Interviewer: The target is a DUF305 domain-containing protein from Actinomycetes.

Target sequence: MVPVDGGAAQVGGVSTSYNGWDTAMIVWLAPHDAVAGQMAGLAATRSRNSTVRAIAAATDTETQDRYLTLSRFATAWGQPAPSTDPDAASGHDHGGGTSESTNIDQLQKAPAAGFDKLFLTLMIGHHKAALPIARAAIDNGTNPQDKAFAAQVLSSQQAEITQMQKALAAL

Starting minibinder: MSEEEYEEFLEEFPRRLRREFSRYLRDNLGMSPEEQDEYLDRLAERIAEAEGVDVEEFLRYLRR

Backbone model:
């Protein structure tokens, strides 16, 4: 008998067994990624740096693909589709303290000179903010698909932080 | 969810959420206690909504 992946029943390949930590992962990440996608959209129109534009394009694709996964989890768990409302991401922009303005607000107000530096700086902080929720799901979640997804998010966010730090240094 | 399961969830999960995250938020993201509380309140609100639990009641347990 081939072992099952940790759930009694599945919907769309996702176990229907989950806990509050699995819920935390999807409700937190959906609006967080929506903000990252909006930041990427600003860079796509404002940046003339080919590396920054490539990072923005990859971010746009990644956040769209991840939302499909989050939606599959919510469906399997009988939950509403997770919100992508930027207001639900309030506080996700802390990269090292209290901020009175959002990442989107800062980028929209940035002068053309310095836009790329601000974009990379804010996106690095934005990525770092996702690490605790992914770690919590890995450590405490009970849904095997969500735990595997959280591990991939942790790994990819860390790699992207490194990529953006290198791009920032090369400005 | 039965009333018993609902009360067990509220007695346990909100406080575990605070405990597990506070150290990480402080040590890795440099959040002050006030910033940690704001972060956790926003997260808890979304969890409560998704789980179908009363938001104000969930937050009350989170703050205990």
């Amino acid at each position: 008998m081939v072992p099952v992946d940790g759930g009694a029943a599945q919907v769309g390949g996702v176990s229907t067994s989950y806990n509050g930590w699995d819920t935390a992962m999807i409700v937190w990440l959906a609006p967080h990624d929506a903000v990252a996608g909006q930041m990427a959209g600003l860079a796509a129109t404002r940046s003339r740096n080919s590396t920054v534009r490539a990072i923005a394009a990859a971010t746009d694709t990644e956040t769209q693909d991840r939302y499909l996964t989050l939606s599959r989890f919510a469906t399997a768990w009988g939950q509403p589709a997770p919100s992508t409302d930027p207001d639900a991401a309030s506080g996700h922009d802390h990269g090292g303290g209290t901020s009175e303005s959002t990442n989107i607000d800062q980028l929209q107000k940035a002068p053309a000179a310095g836009f790329d530096k601000l974009f990379l700086t804010l996106m690095i902080g934005h990525h770092k903010a996702a690490l605790p929720i992914a770690r919590a799901a890995i450590d405490n979640g009970t849904n095997p698909q969500d735990k595997a997804f959280a591990a991939q998010v942790l790994s990819s966010q860390q790699a992207e932080i490194t990529q953006m730090q290198k791009a920032l240094a090369a400005l | 969810m039965s009333e018993e399961e609902y009360e067990e969830f509220l007695e346990e999960f909100p406080r575990r959420l605070r405990r597990e995250f506070s150290r990480y938020l402080r040590d890795n993201l440099g959040m002050s206690p006030e910033e940690q509380d704001e972060y956790l309140d926003r997260l808890a609100e979304r969890i409560a909504e998704a789980e179908g639990v009363d938001v104000e009641e969930f937050l009350r347990y989170l703050r205990r």

Designer: Every structure and outcome here is a model's prediction, not a measurement.

Interviewer: The first step is R46Y. The binder's R46 rests against target V27 and A88. How is the predicted favourability of binding affected?

Designer: It is expected to fall sharply, and no reliable pose emerges. A rigid ring may not fit where flexible arginine does.

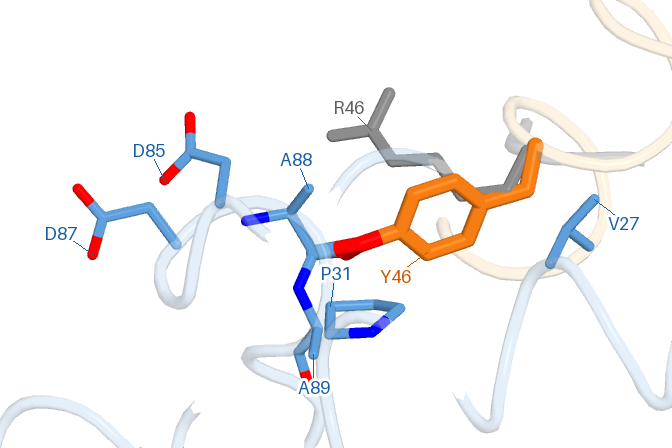
R46Y near target V27, A88 and A89, with the old side chain grey, the new one orange and target residues blue. Dashes in these pictures mark polar contacts in a single prediction; a bond that most other predictions lack is treated as absent in the text.

Interviewer: Evaluate R16P/R23A against the incumbent. Binder R16 hydrogen-bonds to target N140, while binder R23 has no lasting contact.

Designer: It probably underperforms badly, with no dependable placement. Proline may disrupt the first helix, though neither mutation is tested alone.

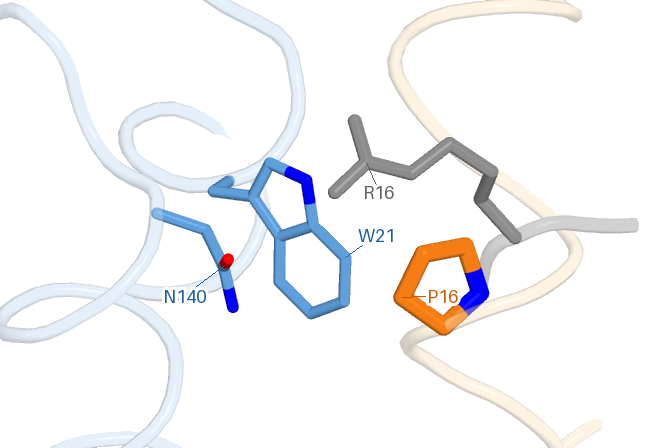
R16P beside target W21 and N140.

Interviewer: Binder E51 touches and hydrogen-bonds to target T23. Is E51D predicted to give tighter binding, and so worth synthesizing?

Designer: No, it is expected to bind far worse, and its pose is uncertain. Aspartate keeps the charge but is a carbon shorter, suggesting that reach matters.

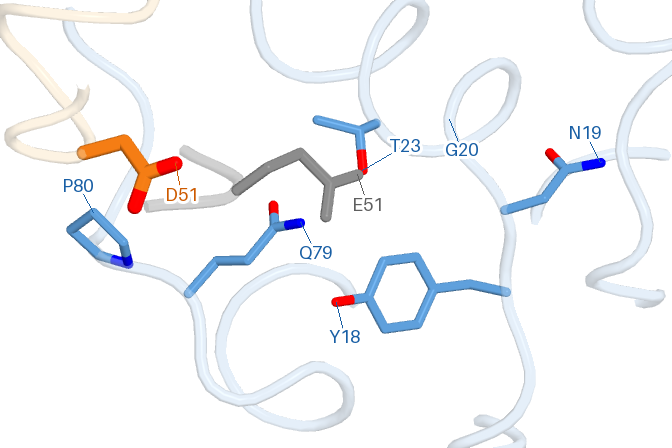
E51D, laid onto the earlier pose, near target Y18, G20 and T23.

Interviewer: Binder L43 nestles against target A24, W28 and I133. Would L43Q be a step backward?

Designer: Yes, predicted binding worsens greatly, with no convincing pose. That nonpolar patch probably offers a buried amide little to replace its hydrogen bonds with water.

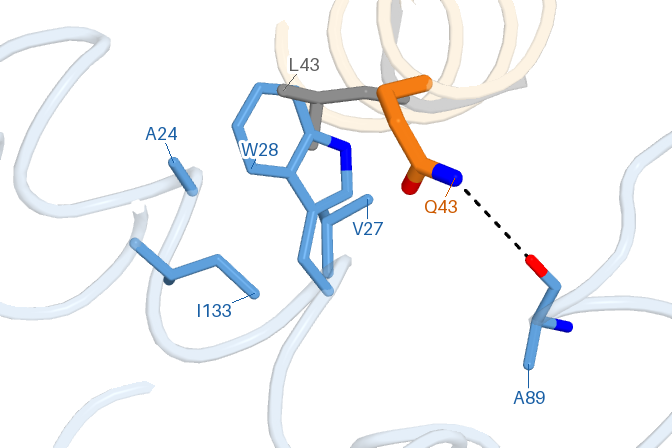
L43Q among target A24, W28 and I133.

Interviewer: What does Y39M/E51N do to binding? Binder Y39 lies against target W28 and hydrogen-bonds to it, and E51 holds target T23.

Designer: Computed favourability drops steeply, leaving the pose unresolved. Methionine lacks tyrosine's ring and hydroxyl, and asparagine is shorter than glutamate. Either could be responsible.

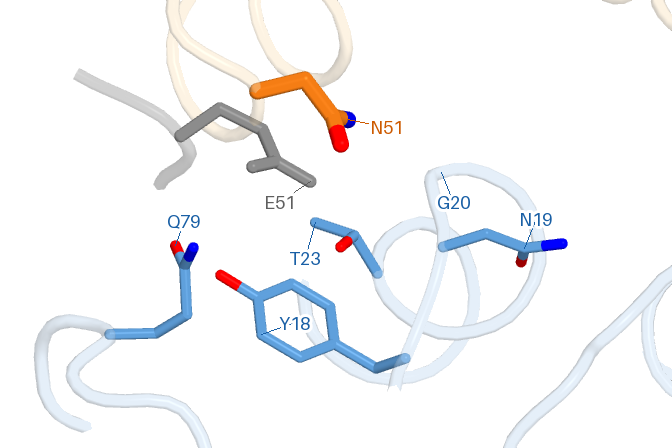
E51N near target Y18, G20 and T23.

Interviewer: How does F13E/L17F compare with the incumbent? Binder F13 covers target G20 and W21, and binder L17 also meets that tryptophan.

Designer: It probably falls far short, with no trustworthy pose. A charge on this nonpolar surface, crowding by the new ring, or both could explain it.

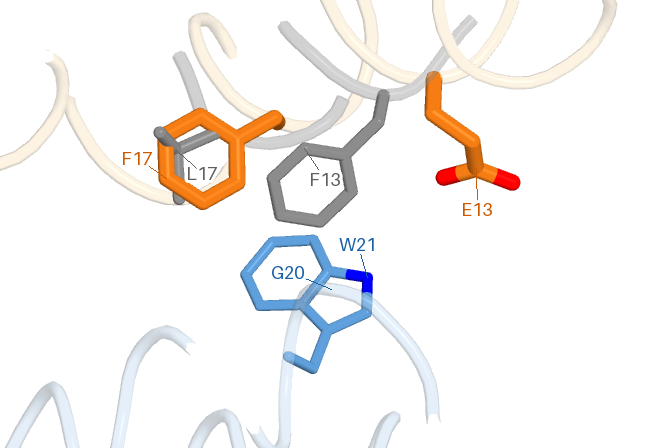
F13E/L17F, laid onto the earlier pose, beside target G20 and W21.

Interviewer: Is R46D worth making? It reverses the charge of the arginine against target V27 and A88.

Designer: No, it is predicted to bind worse. The binder shifts, and aspartate keeps target V27 but loses A88. It may be too short, or repelled by nearby target D87.

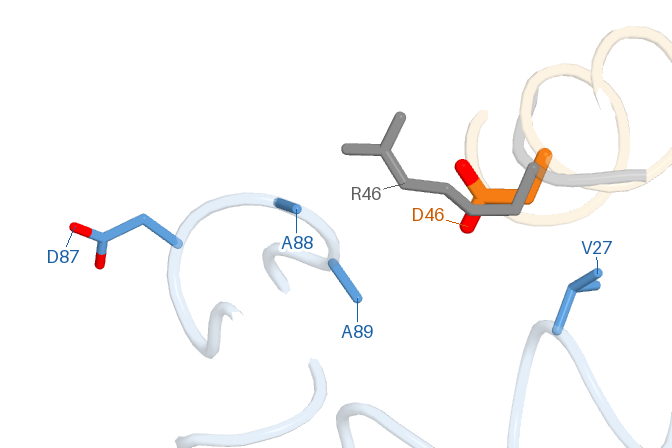
R46D near target V27, D87 and A88.

Interviewer: Would L25F/E51D set us back? Binder L25 only grazes target P132, while E51 bonds to target T23.

Designer: Yes, by a long way in the prediction, and the pose is unreliable. E51D alone is already costly, so we learn little about phenylalanine.

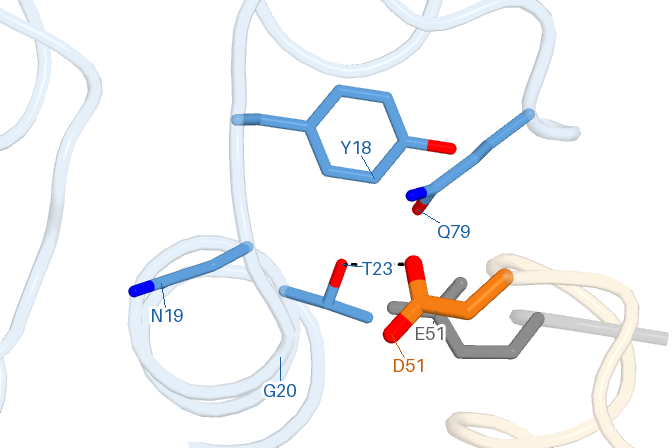
E51D near target G20, T23 and Q79.

Interviewer: How does F13W/E51D affect binding? The old residues touch target G20 and W21, and target T23, respectively.

Designer: It is expected to become much less favourable, with no settled pose. The larger ring doesn't rescue E51D, and its own effect stays hidden.

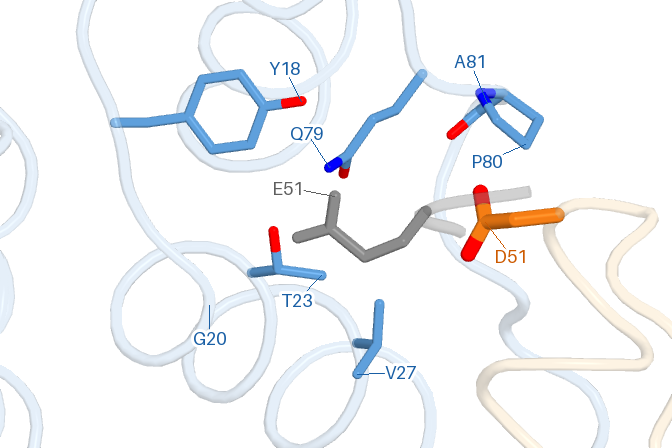
E51D, laid onto the earlier pose, near target T23, Q79 and P80.

Interviewer: Evaluate L29F/R42V. Binder L29 sits on target A129 and P132, and binder R42 on target S90.

Designer: It probably trails the incumbent badly. In a shifted pose, phenylalanine meets target L131 and P132, and valine meets target W28. Binder Y39 trades its hydrogen bond with W28 for one to the target's A129 backbone, R16 releases target N140, and R46 leaves target A88. The new packing apparently can't repay those losses.

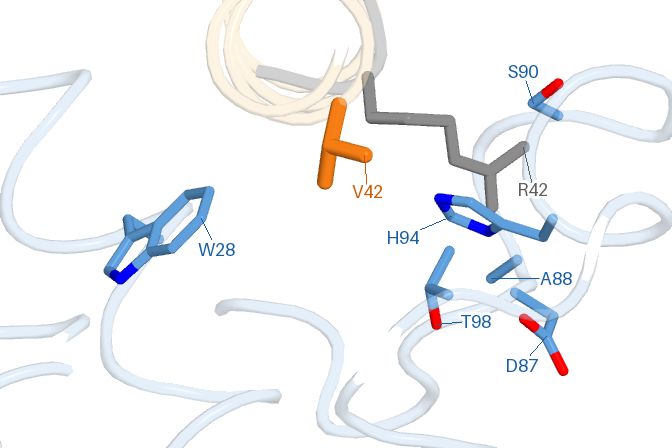
R42V near target W28 and S90.

Interviewer: Does R16K/A50E merit synthesis? Binder R16 bonds to target N140, and binder A50 skims target T23, V27, Q79 and P80.

Designer: No, it is expected to bind much worse, and can't be placed reliably. Glutamate may crowd alanine's small space, though lysine could share the blame.

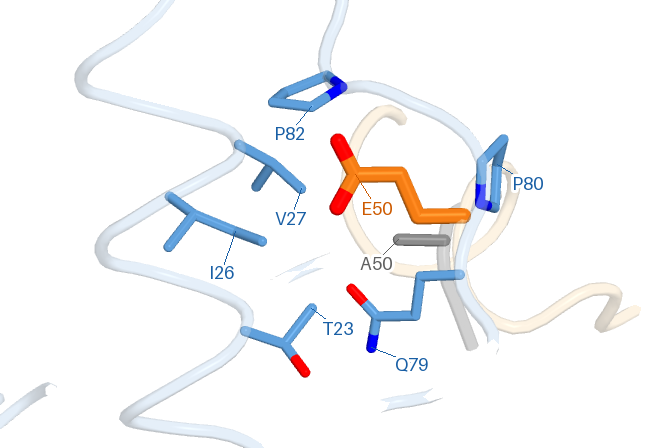
A50E, laid onto the earlier pose, near target T23, V27, Q79 and P80.

Interviewer: Would E51M be a step backward? It replaces the glutamate hydrogen-bonded to target T23.

Designer: No, it is a predicted step forward and becomes the incumbent. Methionine lies against target Y18, G20 and T23. Binder I47 gains target T23 and A50 gains target Q79, while binder F21 loses target A136 and L43 loses target A24. Alongside aspartate's result, this suggests reach and nonpolar packing matter more than charge or that hydrogen bond.

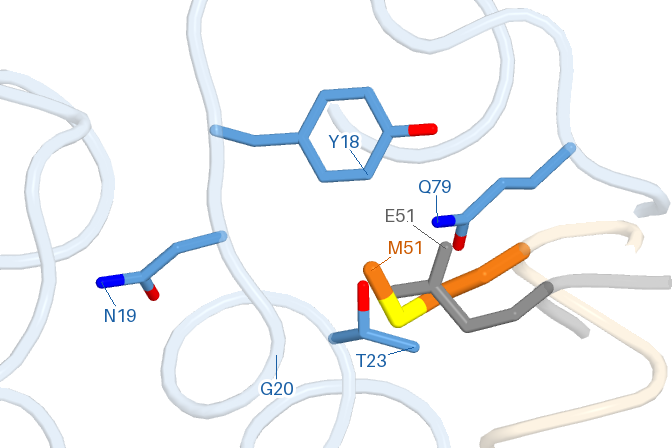
E51M against target Y18, G20 and T23.

Interviewer: Binder L29 now just brushes target G91, H92, H94 and G95. How does L29M affect binding?

Designer: It is essentially unaffected in the prediction, so leucine stays. Methionine only skims target H94 and A129, apparently exchanging one marginal contact for another.

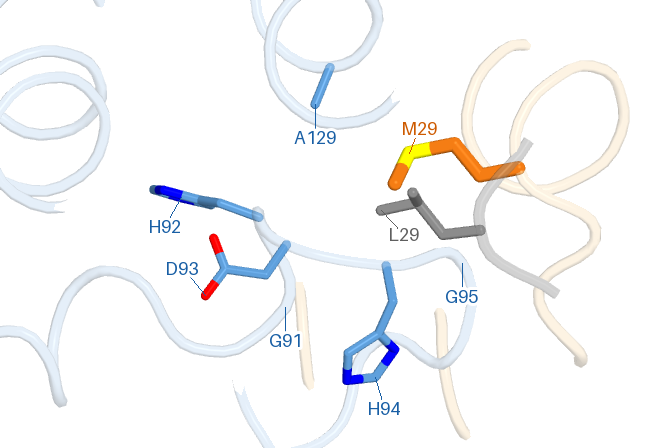
L29M near target H94 and A129.

Interviewer: Evaluate R16Q/N28I. Binder R16 now leans on target W21 while bonding to N140, and binder N28 has no persistent contact.

Designer: It probably outperforms the incumbent, and both mutations carry forward. Glutamine hydrogen-bonds to target W21, and binder F21 gains packing on that tryptophan. Isoleucine makes no stable contact here. A better fit around W21 may help, but the credit can't be divided.

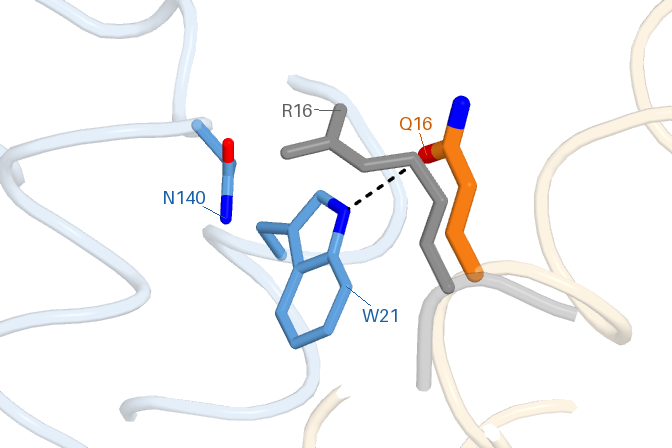
R16Q near target W21 and N140.

Interviewer: Is E38A/R42G worth synthesizing? Neither binder residue holds a consistent target contact in the incumbent.

Designer: Likely yes: predicted binding improves, and it takes over. Neither new residue engages the target, although binder Q16 adds packing on target W21. The contacts don't really explain the gain.

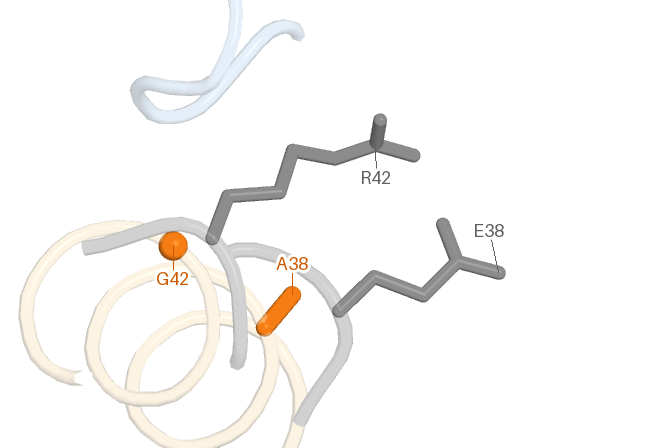
R42G and E38A, with no target residue close enough to draw.

Interviewer: Would Y24E/D37E lose ground? Binder Y24 now spans target P132, R135, A136 and D139, hydrogen-bonding to the last. Binder D37 has no regular partner.

Designer: Yes, modelled binding worsens greatly. Of tyrosine's contacts, glutamate keeps only P132, and binder E37 finds none. Binder L25, I28 and Y39 lose target P132, L131 and H92, respectively. Replacing a broad ring with an acid near D139 is the likelier cause, though it isn't isolated.

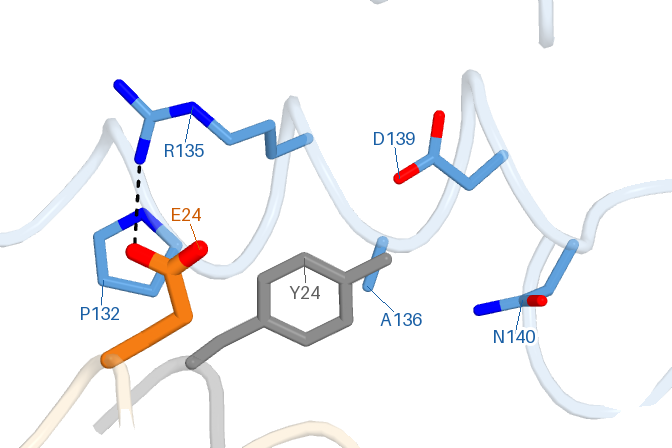
Y24E near target P132, R135, A136 and D139.

Interviewer: M31, in the binder's loop, touches target D93. What does M31W do to binding?

Designer: Computed favourability goes down. Tryptophan reaches target G91 and H94, but binder F21 and Y24 lose target A136, and Y24 loses its bond to target D139. The added bulk may nudge the first helix out of position.

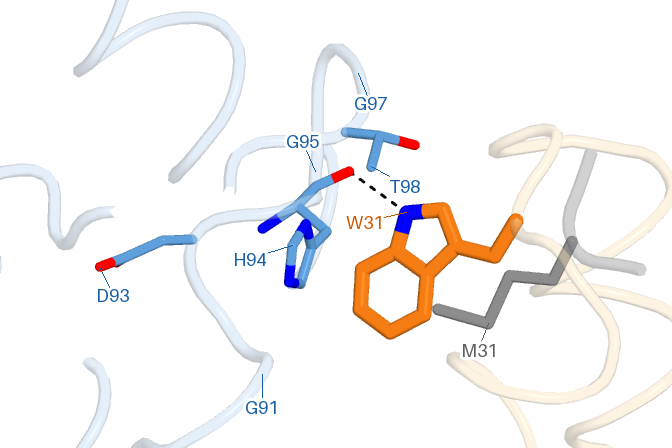
M31W near target G91, D93 and H94.

Interviewer: Evaluate L17M/F21M. Binder L17 touches target W21, while binder F21 meets target W21, P132, I133 and A136.

Designer: It probably beats the incumbent, and replaces it. The methionines keep those contacts except A136. Binder L43 gains target I133, while Y39 loses target H92. Flexible nonpolar chains may settle better around the tryptophan, though neither is tested alone.

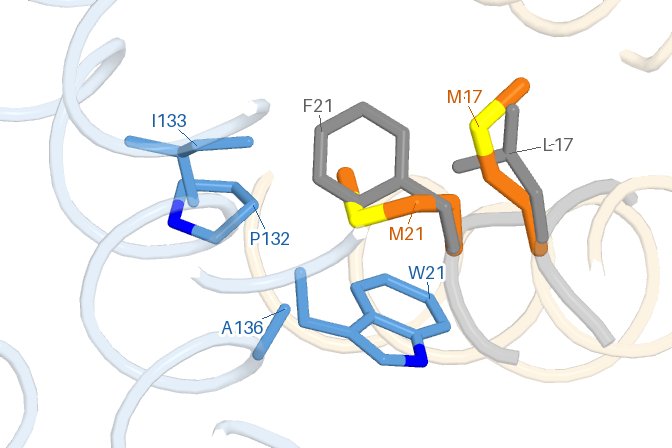
F21M and L17M near target W21, P132 and I133.

Interviewer: Is L25A/R46F worth making? Binder L25 rests on target P132, and R46 on target V27 and A89.

Designer: No, it is predicted to bind far worse. Alanine loses contact, and phenylalanine meets target W28 and P31 in a shifted pose. Binder I28 and A50 pick up target R135 and V27, but L29 loses target A129 and Y39 loses its hold on W28. As with R46Y, a ring may fit poorly, though L25A could contribute.

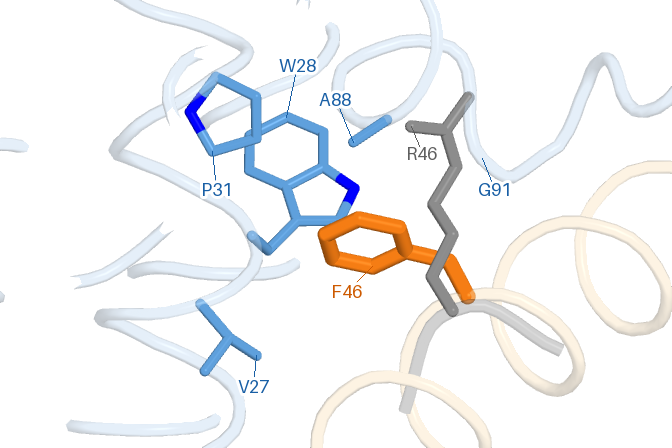
R46F near target V27, W28 and P31, with the old binder laid onto the new pose.

Interviewer: Which design comes out best overall?

Designer: The one carrying R16Q/L17M/F21M/N28I/E38A/R42G/E51M. It is predicted to bind far better than the start, with a confidently modelled interface.

Final sequence: MSEEEYEEFLEEFPRQMRREMSRYLRDILGMSPEEQDAYLDGLAERIAEAMGVDVEEFLRYLRR

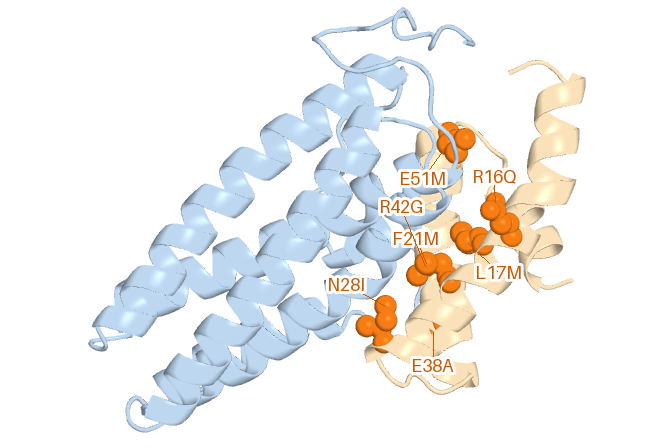
The final complex, target pale blue and binder pale orange, with side chains that differ from the start as orange spheres.

Interviewer: What does this target want from a binder?

Designer: The predictions favour largely nonpolar packing with a few well-placed hydrogen bonds. On the first helix, binder F13, M17, E20 and M21 surround target W21, with Q16 hydrogen-bonding to it. Binder Y24, L25, I28 and L29 cover the surface around target P132, and the tyrosine bonds to target D139.

On the second helix, they favour Y39 against target W28, nonpolar L43 among target A24, W28 and I133, and I47 on A24. Long, flexible side chains suit binder positions 46 and 51: arginine across target V27 and A89, and methionine over target G20 and T23.

They disfavour aspartate at either position, tyrosine at 46, glutamine at 43 and tryptophan at 31. Paired mutations also suggest avoiding proline at 16, acids at 13, 24 and 50, and new contacts that cost Y24 or Y39 its hydrogen bond.